# Nanobody edits against a DUF1292 domain-containing protein

Target, a DUF1292 domain-containing protein from Methanobacterium (possibly a single domain of it): MDKDEFVEQISKGQENVVGVEFDENEVDVVYDVTDPDTGEYDPLVVIDTANMAHEHKINGKLLSLNFFEDGDLRCARLCLNIDILNDDDLLL

Starting nanobody, numbered sequentially rather than by an antibody scheme: QLQLVESGGGLVQAGGSLRLSCTASGSARYMGWFRQGPGKEREFVAVIDLKYSNTYYVDSVKGRFTISRDNAKNTLYLQMNSLKSEDTAVYYCAAAYSAEEGFEYWGKGTRVTVSS

Computed backbone of the complex, before any changes:
């Protein structure tokens, strides 16, 4: 699966993806984890993102998971070390 | 319909500890704790994913509060240490089946008062 296919499929399957950036064998996926009613972190979306990171950690792909604020948004950045992208990386 | 019953609230001096319990009538994907202080809106405290056991806490309680569960008793706990007066609130147990639907099930709450 090439990079363009990866971006298309992850954006299609996960509506809260707001960015994907590749750098060699690494990919950063940025998620919007904002609760639209409160403007704070949505605890269920945050914990679902952490579950995704845990799956990648078990597979040896996780480089980092970081939560950060960008203006009004509450974001998560998931950084993965991926040599070849496959269906497991899409978390389908 | 999933029912949640909290217990363990009470009066405690600042610096003290309490453990809250929540007994559930069935299973859920996520369970958590919220609280509502005097004159404040209800706020998130802690959540556990019952499938993966991952947890998440509001910053103000990190390092002081621990969420956990007893699978055999179908019971959720909140261990509260190093209590402060700002922790005074009614604490609610809540449950959810998905992030999209959110927390749909709520207990009646248990009162915690932290005196100085």

The structures and outcomes described here were all predicted by computation, and none was tested experimentally.

Candidate 1. When Y52→R and Y56→A were made in the starting binder, predicted binding went down. Binder Y52 had rested against target N51, and binder Y56 against target P43 and V46. The candidate could not be placed reliably on the target. Losing two aromatic contacts was a plausible cause, though their effects could not be separated, and the starting design remained the current lead.

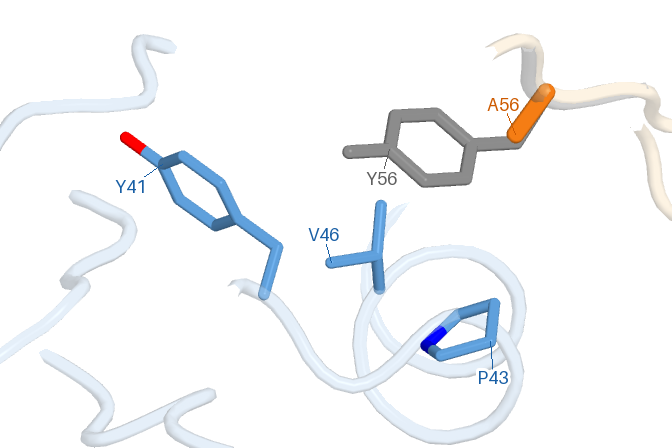
Y56→A laid onto the earlier pose near target Y41, P43 and V46, with the old side chain gray, the new one orange and target residues blue. Here and below, any dashes link polar atoms that lie close in one sampled model; some don't hold up in repeat predictions, and the text doesn't count them.

Candidate 2. Next came Y30→L with Y52→N. Relative to the current lead, predicted affinity was sharply lowered. Binder Y30 had lain against target L44 and I47 while hydrogen bonding to target D48. Leucine cannot make that bond, and asparagine offers target N51 less surface than tyrosine. Either loss may have mattered, but no dependable bound structure emerged.

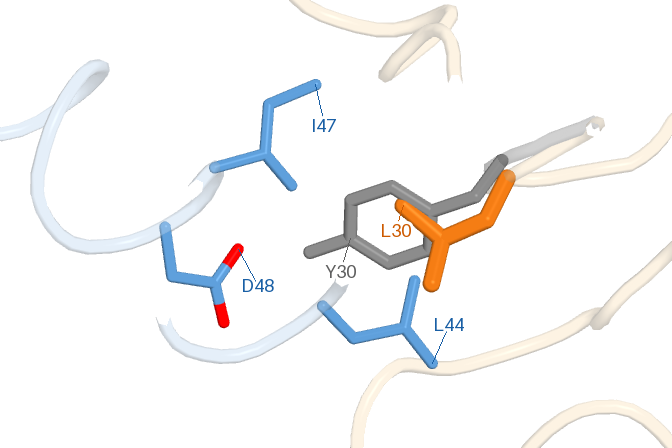
Y30→L laid onto the earlier pose, with target L44, I47 and D48.

Candidate 3. The variant with Y56→W and G102→F was compared with the current lead, and its modelled binding was much worse. Binder Y56 had covered target P43 and V46, while binder G102 had only grazed target L44. Both edits added bulk, so crowding was possible, although the candidate's position was too uncertain to show it.

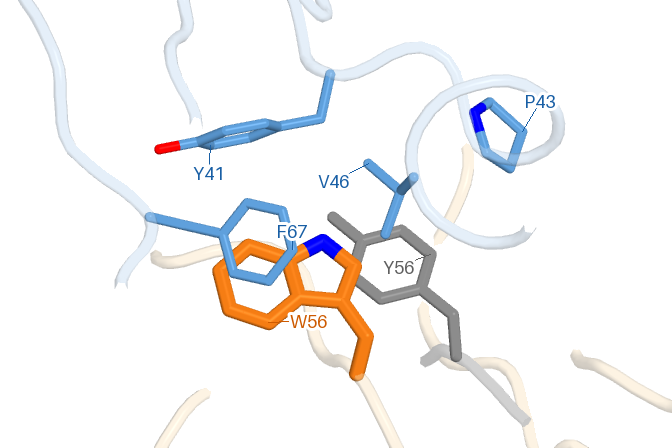
Y56→W with target Y41, P43, V46 and F67.

Candidate 4. Summary for T55→F with Y56→S: a large predicted setback. Binder T55 had made only marginal contact with target I47. Serine at binder position 56 was probably too small and polar to replace a ring against target P43 and V46, but there was no reliable complex in which to check either edit.

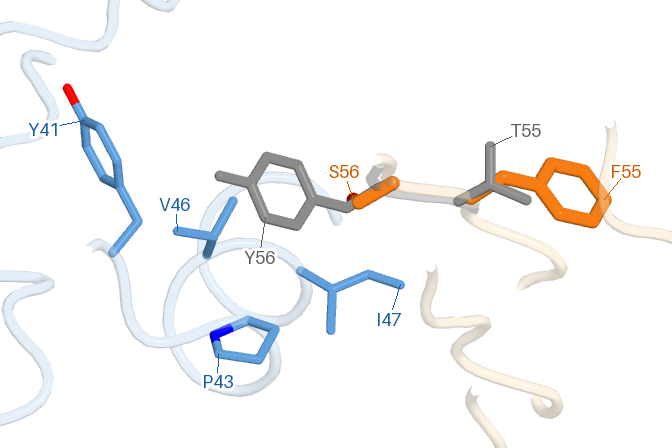
Y56→S and T55→F laid onto the earlier pose, with target Y41, P43, V46 and I47.

Candidate 5. With I48→V and G102→M in the binder, expected binding fell. Binder I48 had scarcely reached target I47, and binder G102 had been similarly peripheral to target L44. The candidate had no well-defined placement, and such faint original contacts did not explain the loss.

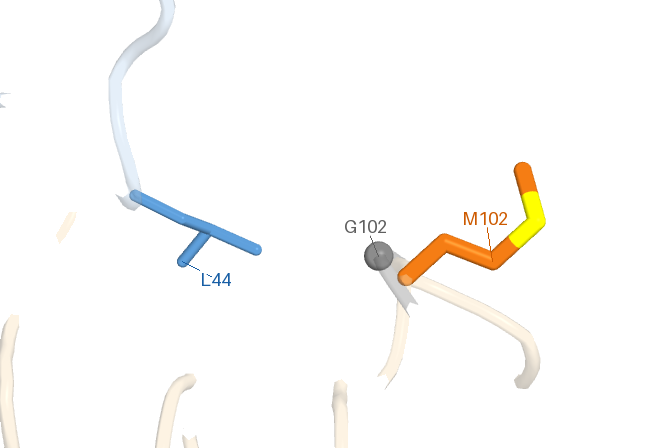
G102→M laid onto the earlier pose, beside target L44.

Candidate 6. The edits here were N54→Y and G102→L. Computed affinity was far below that of the current lead. Binder N54 had touched target I47 and hydrogen bonded to target N51, a pairing suited to two small amides. Tyrosine would have altered that geometry, but without a trustworthy structure the leucine near target L44 was just as plausible a cause.

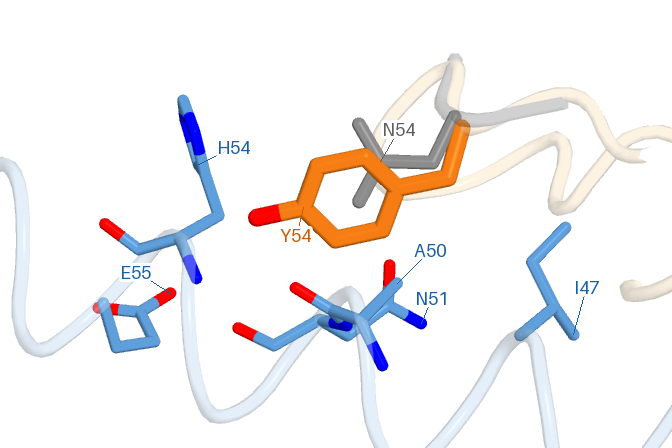
N54→Y laid onto the earlier pose, with target I47, A50, N51 and H54.

Candidate 7. The variant carrying I48→W and G102→L was assessed against the current lead and predicted to bind far more weakly. The original residues had only brushed target I47 and L44, respectively, and the new contacts could not be established. This framework isoleucine usually points into a nanobody's core, so tryptophan might have disturbed the binder itself.

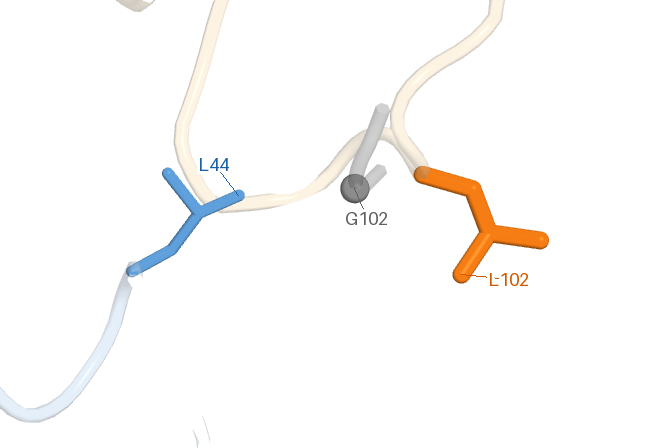
G102→L laid onto the earlier pose, beside target L44.

Candidate 8. T55→Y with G102→F amounted to a predicted setback. Aromatic rings replaced small binder residues at the fringes of target I47 and L44, and no convincing complex resulted. The loss was milder than in candidate 3, which shared G102→F, suggesting that T55→Y cost less than Y56→W in that background.

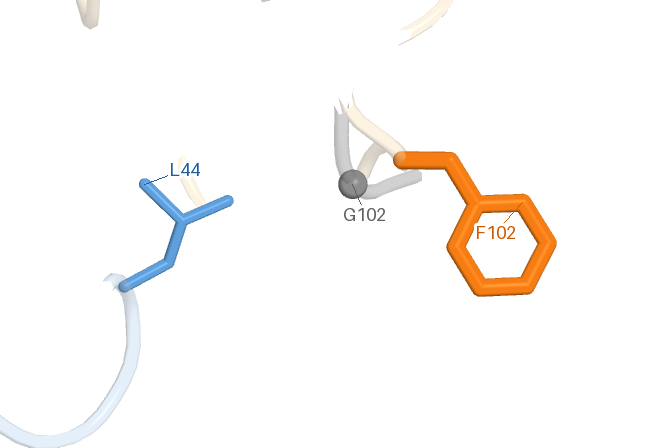
G102→F laid onto the earlier pose, beside target L44.

Candidate 9. When Y56→L and G102→W were introduced, modelled binding dropped steeply. The binding geometry was left unresolved. Leucine kept a nonpolar side chain for target P43 and V46 but lacked the flat ring that often stacks well on proline. Tryptophan near target L44 may also have removed backbone freedom that glycine gave the binder's loop.

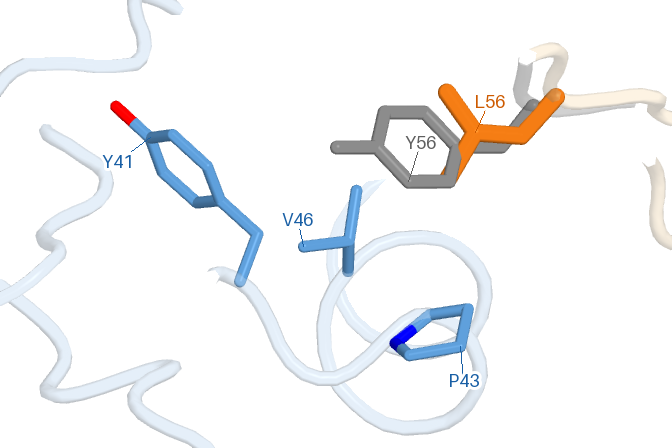
Y56→L with target Y41, P43 and V46.

Candidate 10. This candidate combined N54→K and Y97→L. Relative to the current lead, expected affinity was lowered. A long, charged lysine replaced the compact amide that had met target I47 and N51, while binder Y97 had made no consistent target contact. The lysine was the more direct interface change, but no reliable placement was available to assign the blame.

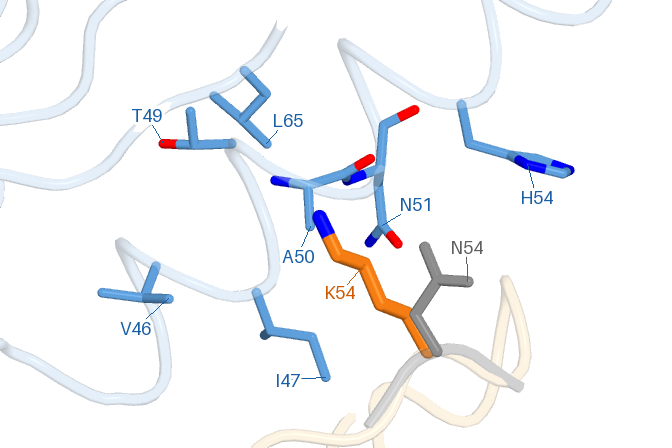
N54→K laid onto the earlier pose, with target I47, A50, N51 and H54.

Candidate 11. The variant with A99→E and F103→V was set against the current lead, and its computed binding was much poorer. Binder A99 and F103 had both pressed against target L44. No credible complex was obtained. Glutamate may have been unwelcome beside that leucine and the acidic target D48, while valine offered less nonpolar surface than phenylalanine.

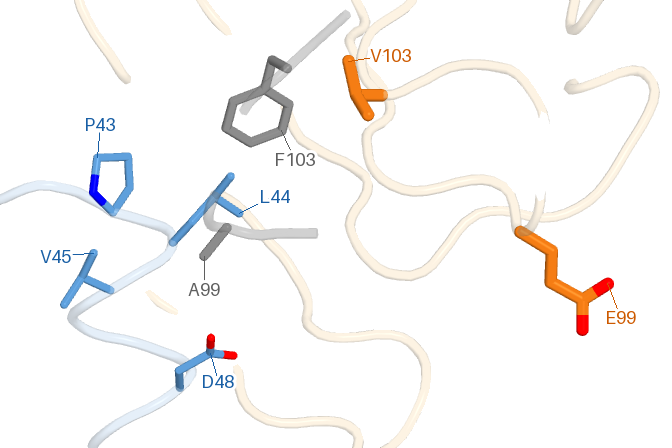
F103→V and A99→E laid onto the earlier pose, with target P43, L44, V45 and D48.

Candidate 12. Summary for A99→P with F103→W: a predicted improvement. Binder P99 kept alanine's contact with target L44 and also reached target D48, while binder W103 lay against L44 as phenylalanine had. Elsewhere, binder V47 gained contact with target I47. Proline may have stiffened the loop and tryptophan may have covered the leucine more fully, though neither edit was tried alone. Both were carried forward in the new current lead.

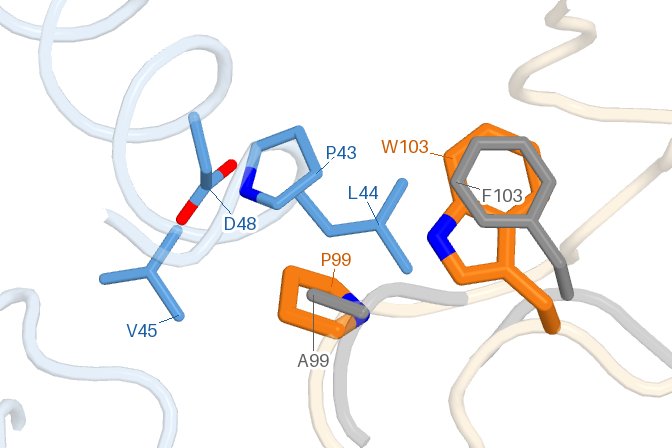
A99→P and F103→W with target P43, L44, V45 and D48.

Candidate 13. When N54→R and S98→T were made in this lead, predicted binding went down sharply. Binder N54 had sat by target I47 and N51, and binder S98 had skimmed target L44. Arginine may have fitted poorly against the target helix, or branched threonine may have strained the loop beside binder P99. The candidate's uncertain placement left both possibilities open.

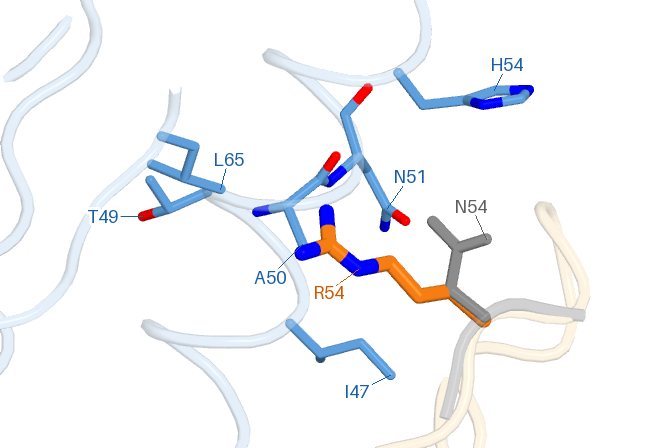
N54→R laid onto the earlier pose, with target I47, A50, N51 and H54.

Candidate 14. Next came Y52→Q with N54→Y. Modelled affinity was lower than the current lead's. In that lead, binder Y52 contacted target N51 and hydrogen bonded to target E55, whereas glutamine only grazed target N51, H54 and E55. Binder Y54 kept the contact with target I47, spread over target A50, N51 and H54, and hydrogen bonded to H54 instead of N51. That wider coverage apparently did not make up for the interactions given up.

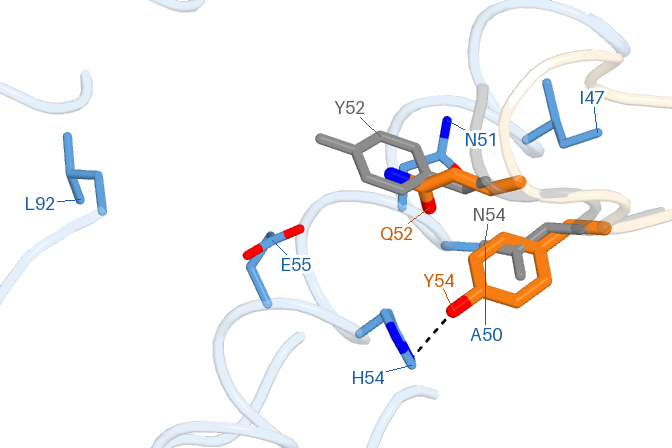
N54→Y and Y52→Q with target I47, A50, N51, H54 and E55.

Candidate 15. The variant with D49→Q and G102→L was compared with the current lead, and its predicted binding was far worse. Binder D49 had touched target I47 and hydrogen bonded to target N51. The longer glutamine may have misplaced that bond, although no firm structure showed this. Replacing binder G102, near target L44, had also accompanied a loss every time.

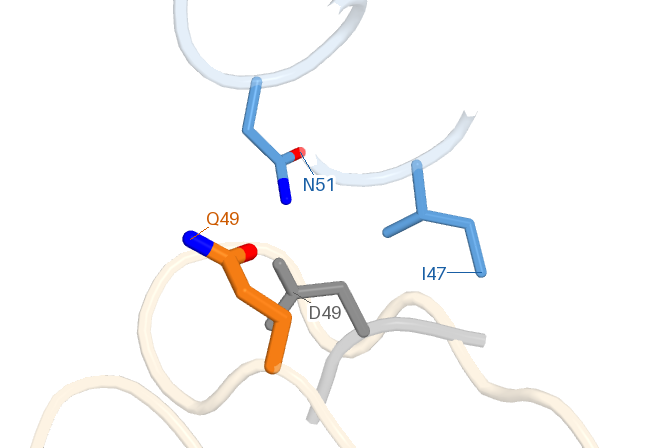
D49→Q with target I47 and N51.

Candidate 16. V47→I with S98→L came out as a predicted setback. Binder V47 had nestled against target I47, and binder S98 had hardly reached target L44. Both edits added nonpolar bulk where there may have been little room, but the new contacts could not be determined and the cause stayed unclear.

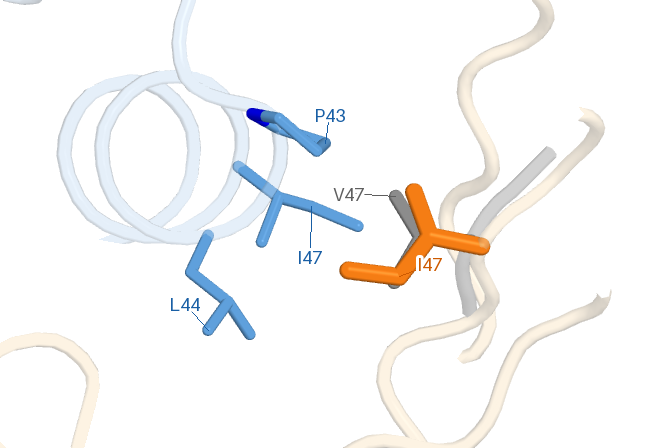
Binder V47→I with target P43, L44 and I47.

Candidate 17. With Y52→S and P99→F in the binder, expected binding fell a long way. Serine was probably too short to reproduce tyrosine's contact with target N51 and its hydrogen bond to target E55. Phenylalanine removed proline's backbone constraint and added bulk by target L44 and D48. No settled complex was available to distinguish these effects.

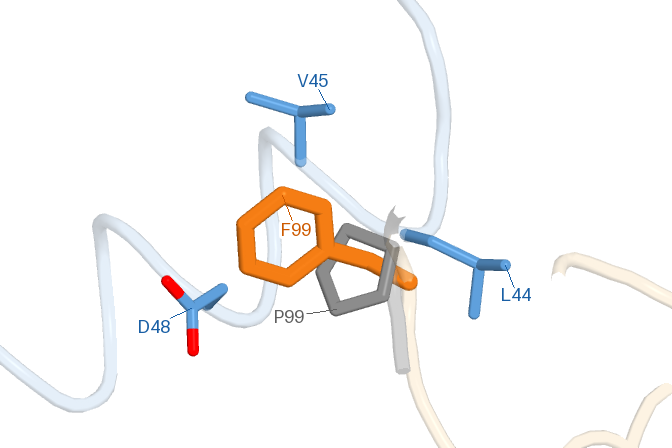
P99→F with target L44, V45 and D48.

Candidate 18. The edits here were D49→F and N54→F. Relative to the current lead, computed affinity was greatly lowered. Both original binder residues had contacted target I47 and hydrogen bonded to target N51. Phenylalanine side chains cannot form those bonds, so the pair probably deprived N51 of its polar partners, though the candidate could not be positioned with confidence.

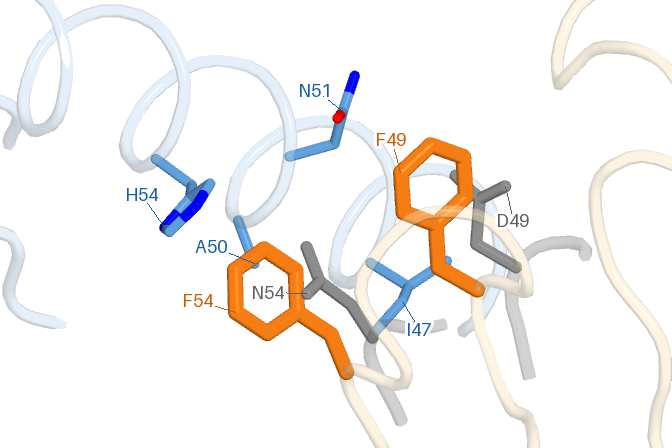
N54→F and D49→F with target I47, A50, N51 and H54.

Candidate 19. The variant with R29→K and Y97→L was compared with the current lead, and its predicted binding was far better. Binder R29 had only brushed target N51, whereas K29 formed a salt bridge with target D48. Binder position 97 made no lasting target contact before or after. Binder Y30 gained packing against target D48, and binder Y52 reached target I58. Binder N54 gave up its contact with target I47 and its hydrogen bond to N51, bonding to target H54 instead. The salt bridge was an appealing explanation, but an indirect effect of L97 on the loop could not be excluded. Both edits were kept.

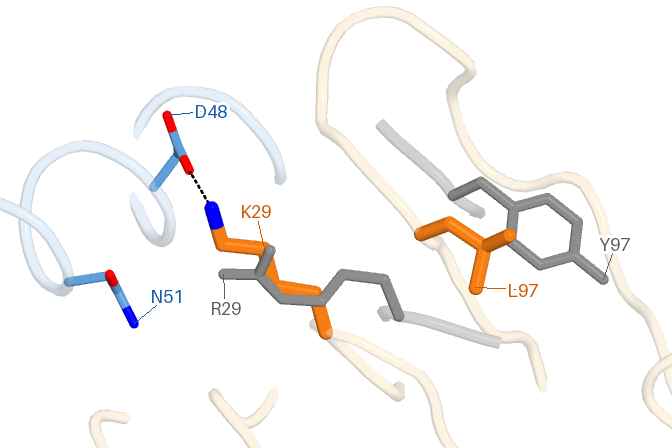
R29→K and Y97→L with target D48 and N51.

The best design overall was candidate 19, carrying R29→K, Y97→L, A99→P and F103→W. It was predicted to bind far better than the starting nanobody, with moderate confidence in its modelled interface.

Final sequence: QLQLVESGGGLVQAGGSLRLSCTASGSAKYMGWFRQGPGKEREFVAVIDLKYSNTYYVDSVKGRFTISRDNAKNTLYLQMNSLKSEDTAVYYCAAALSPEEGWEYWGKGTRVTVSS

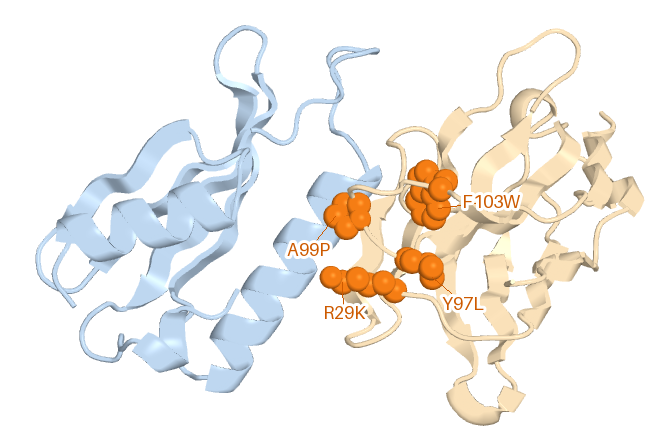
The whole final complex, with the target pale blue, the binder pale orange and side chains that differ from the start as orange spheres.

The predictions favored a binder that covered the nonpolar helical patch of target P43, L44, V46 and I47 with aromatic rings and compact hydrophobic side chains. In the final model, binder F44 and Y56 met target P43, with Y56 also covering V46. Binder Y30, A96 and W103 gathered around target L44, and binder Y30 and V47 lay against target I47.

Along the more polar part of the site, the predictions favored complementary charges and hydrogen bonds. Target D48 received a salt bridge from binder K29, a hydrogen bond from binder Y30 and packing from binder P99. The short polar side chains of binder D49 and N54 bonded to target N51 and H54, respectively. Target E55 paired with binder K51 and hydrogen bonded to binder Y52, which also lay across target N51, H54 and I58.

The predictions disfavored candidates that replaced the binder's tyrosines at 30, 52 or 56, enlarged D49 or N54, or put glutamate or phenylalanine at 99. Adding bulk at the marginal binder contacts T55, S98 and G102 never accompanied a gain. Because all edits came in pairs, these cautions were firmer for the combinations tried than for any single substitution.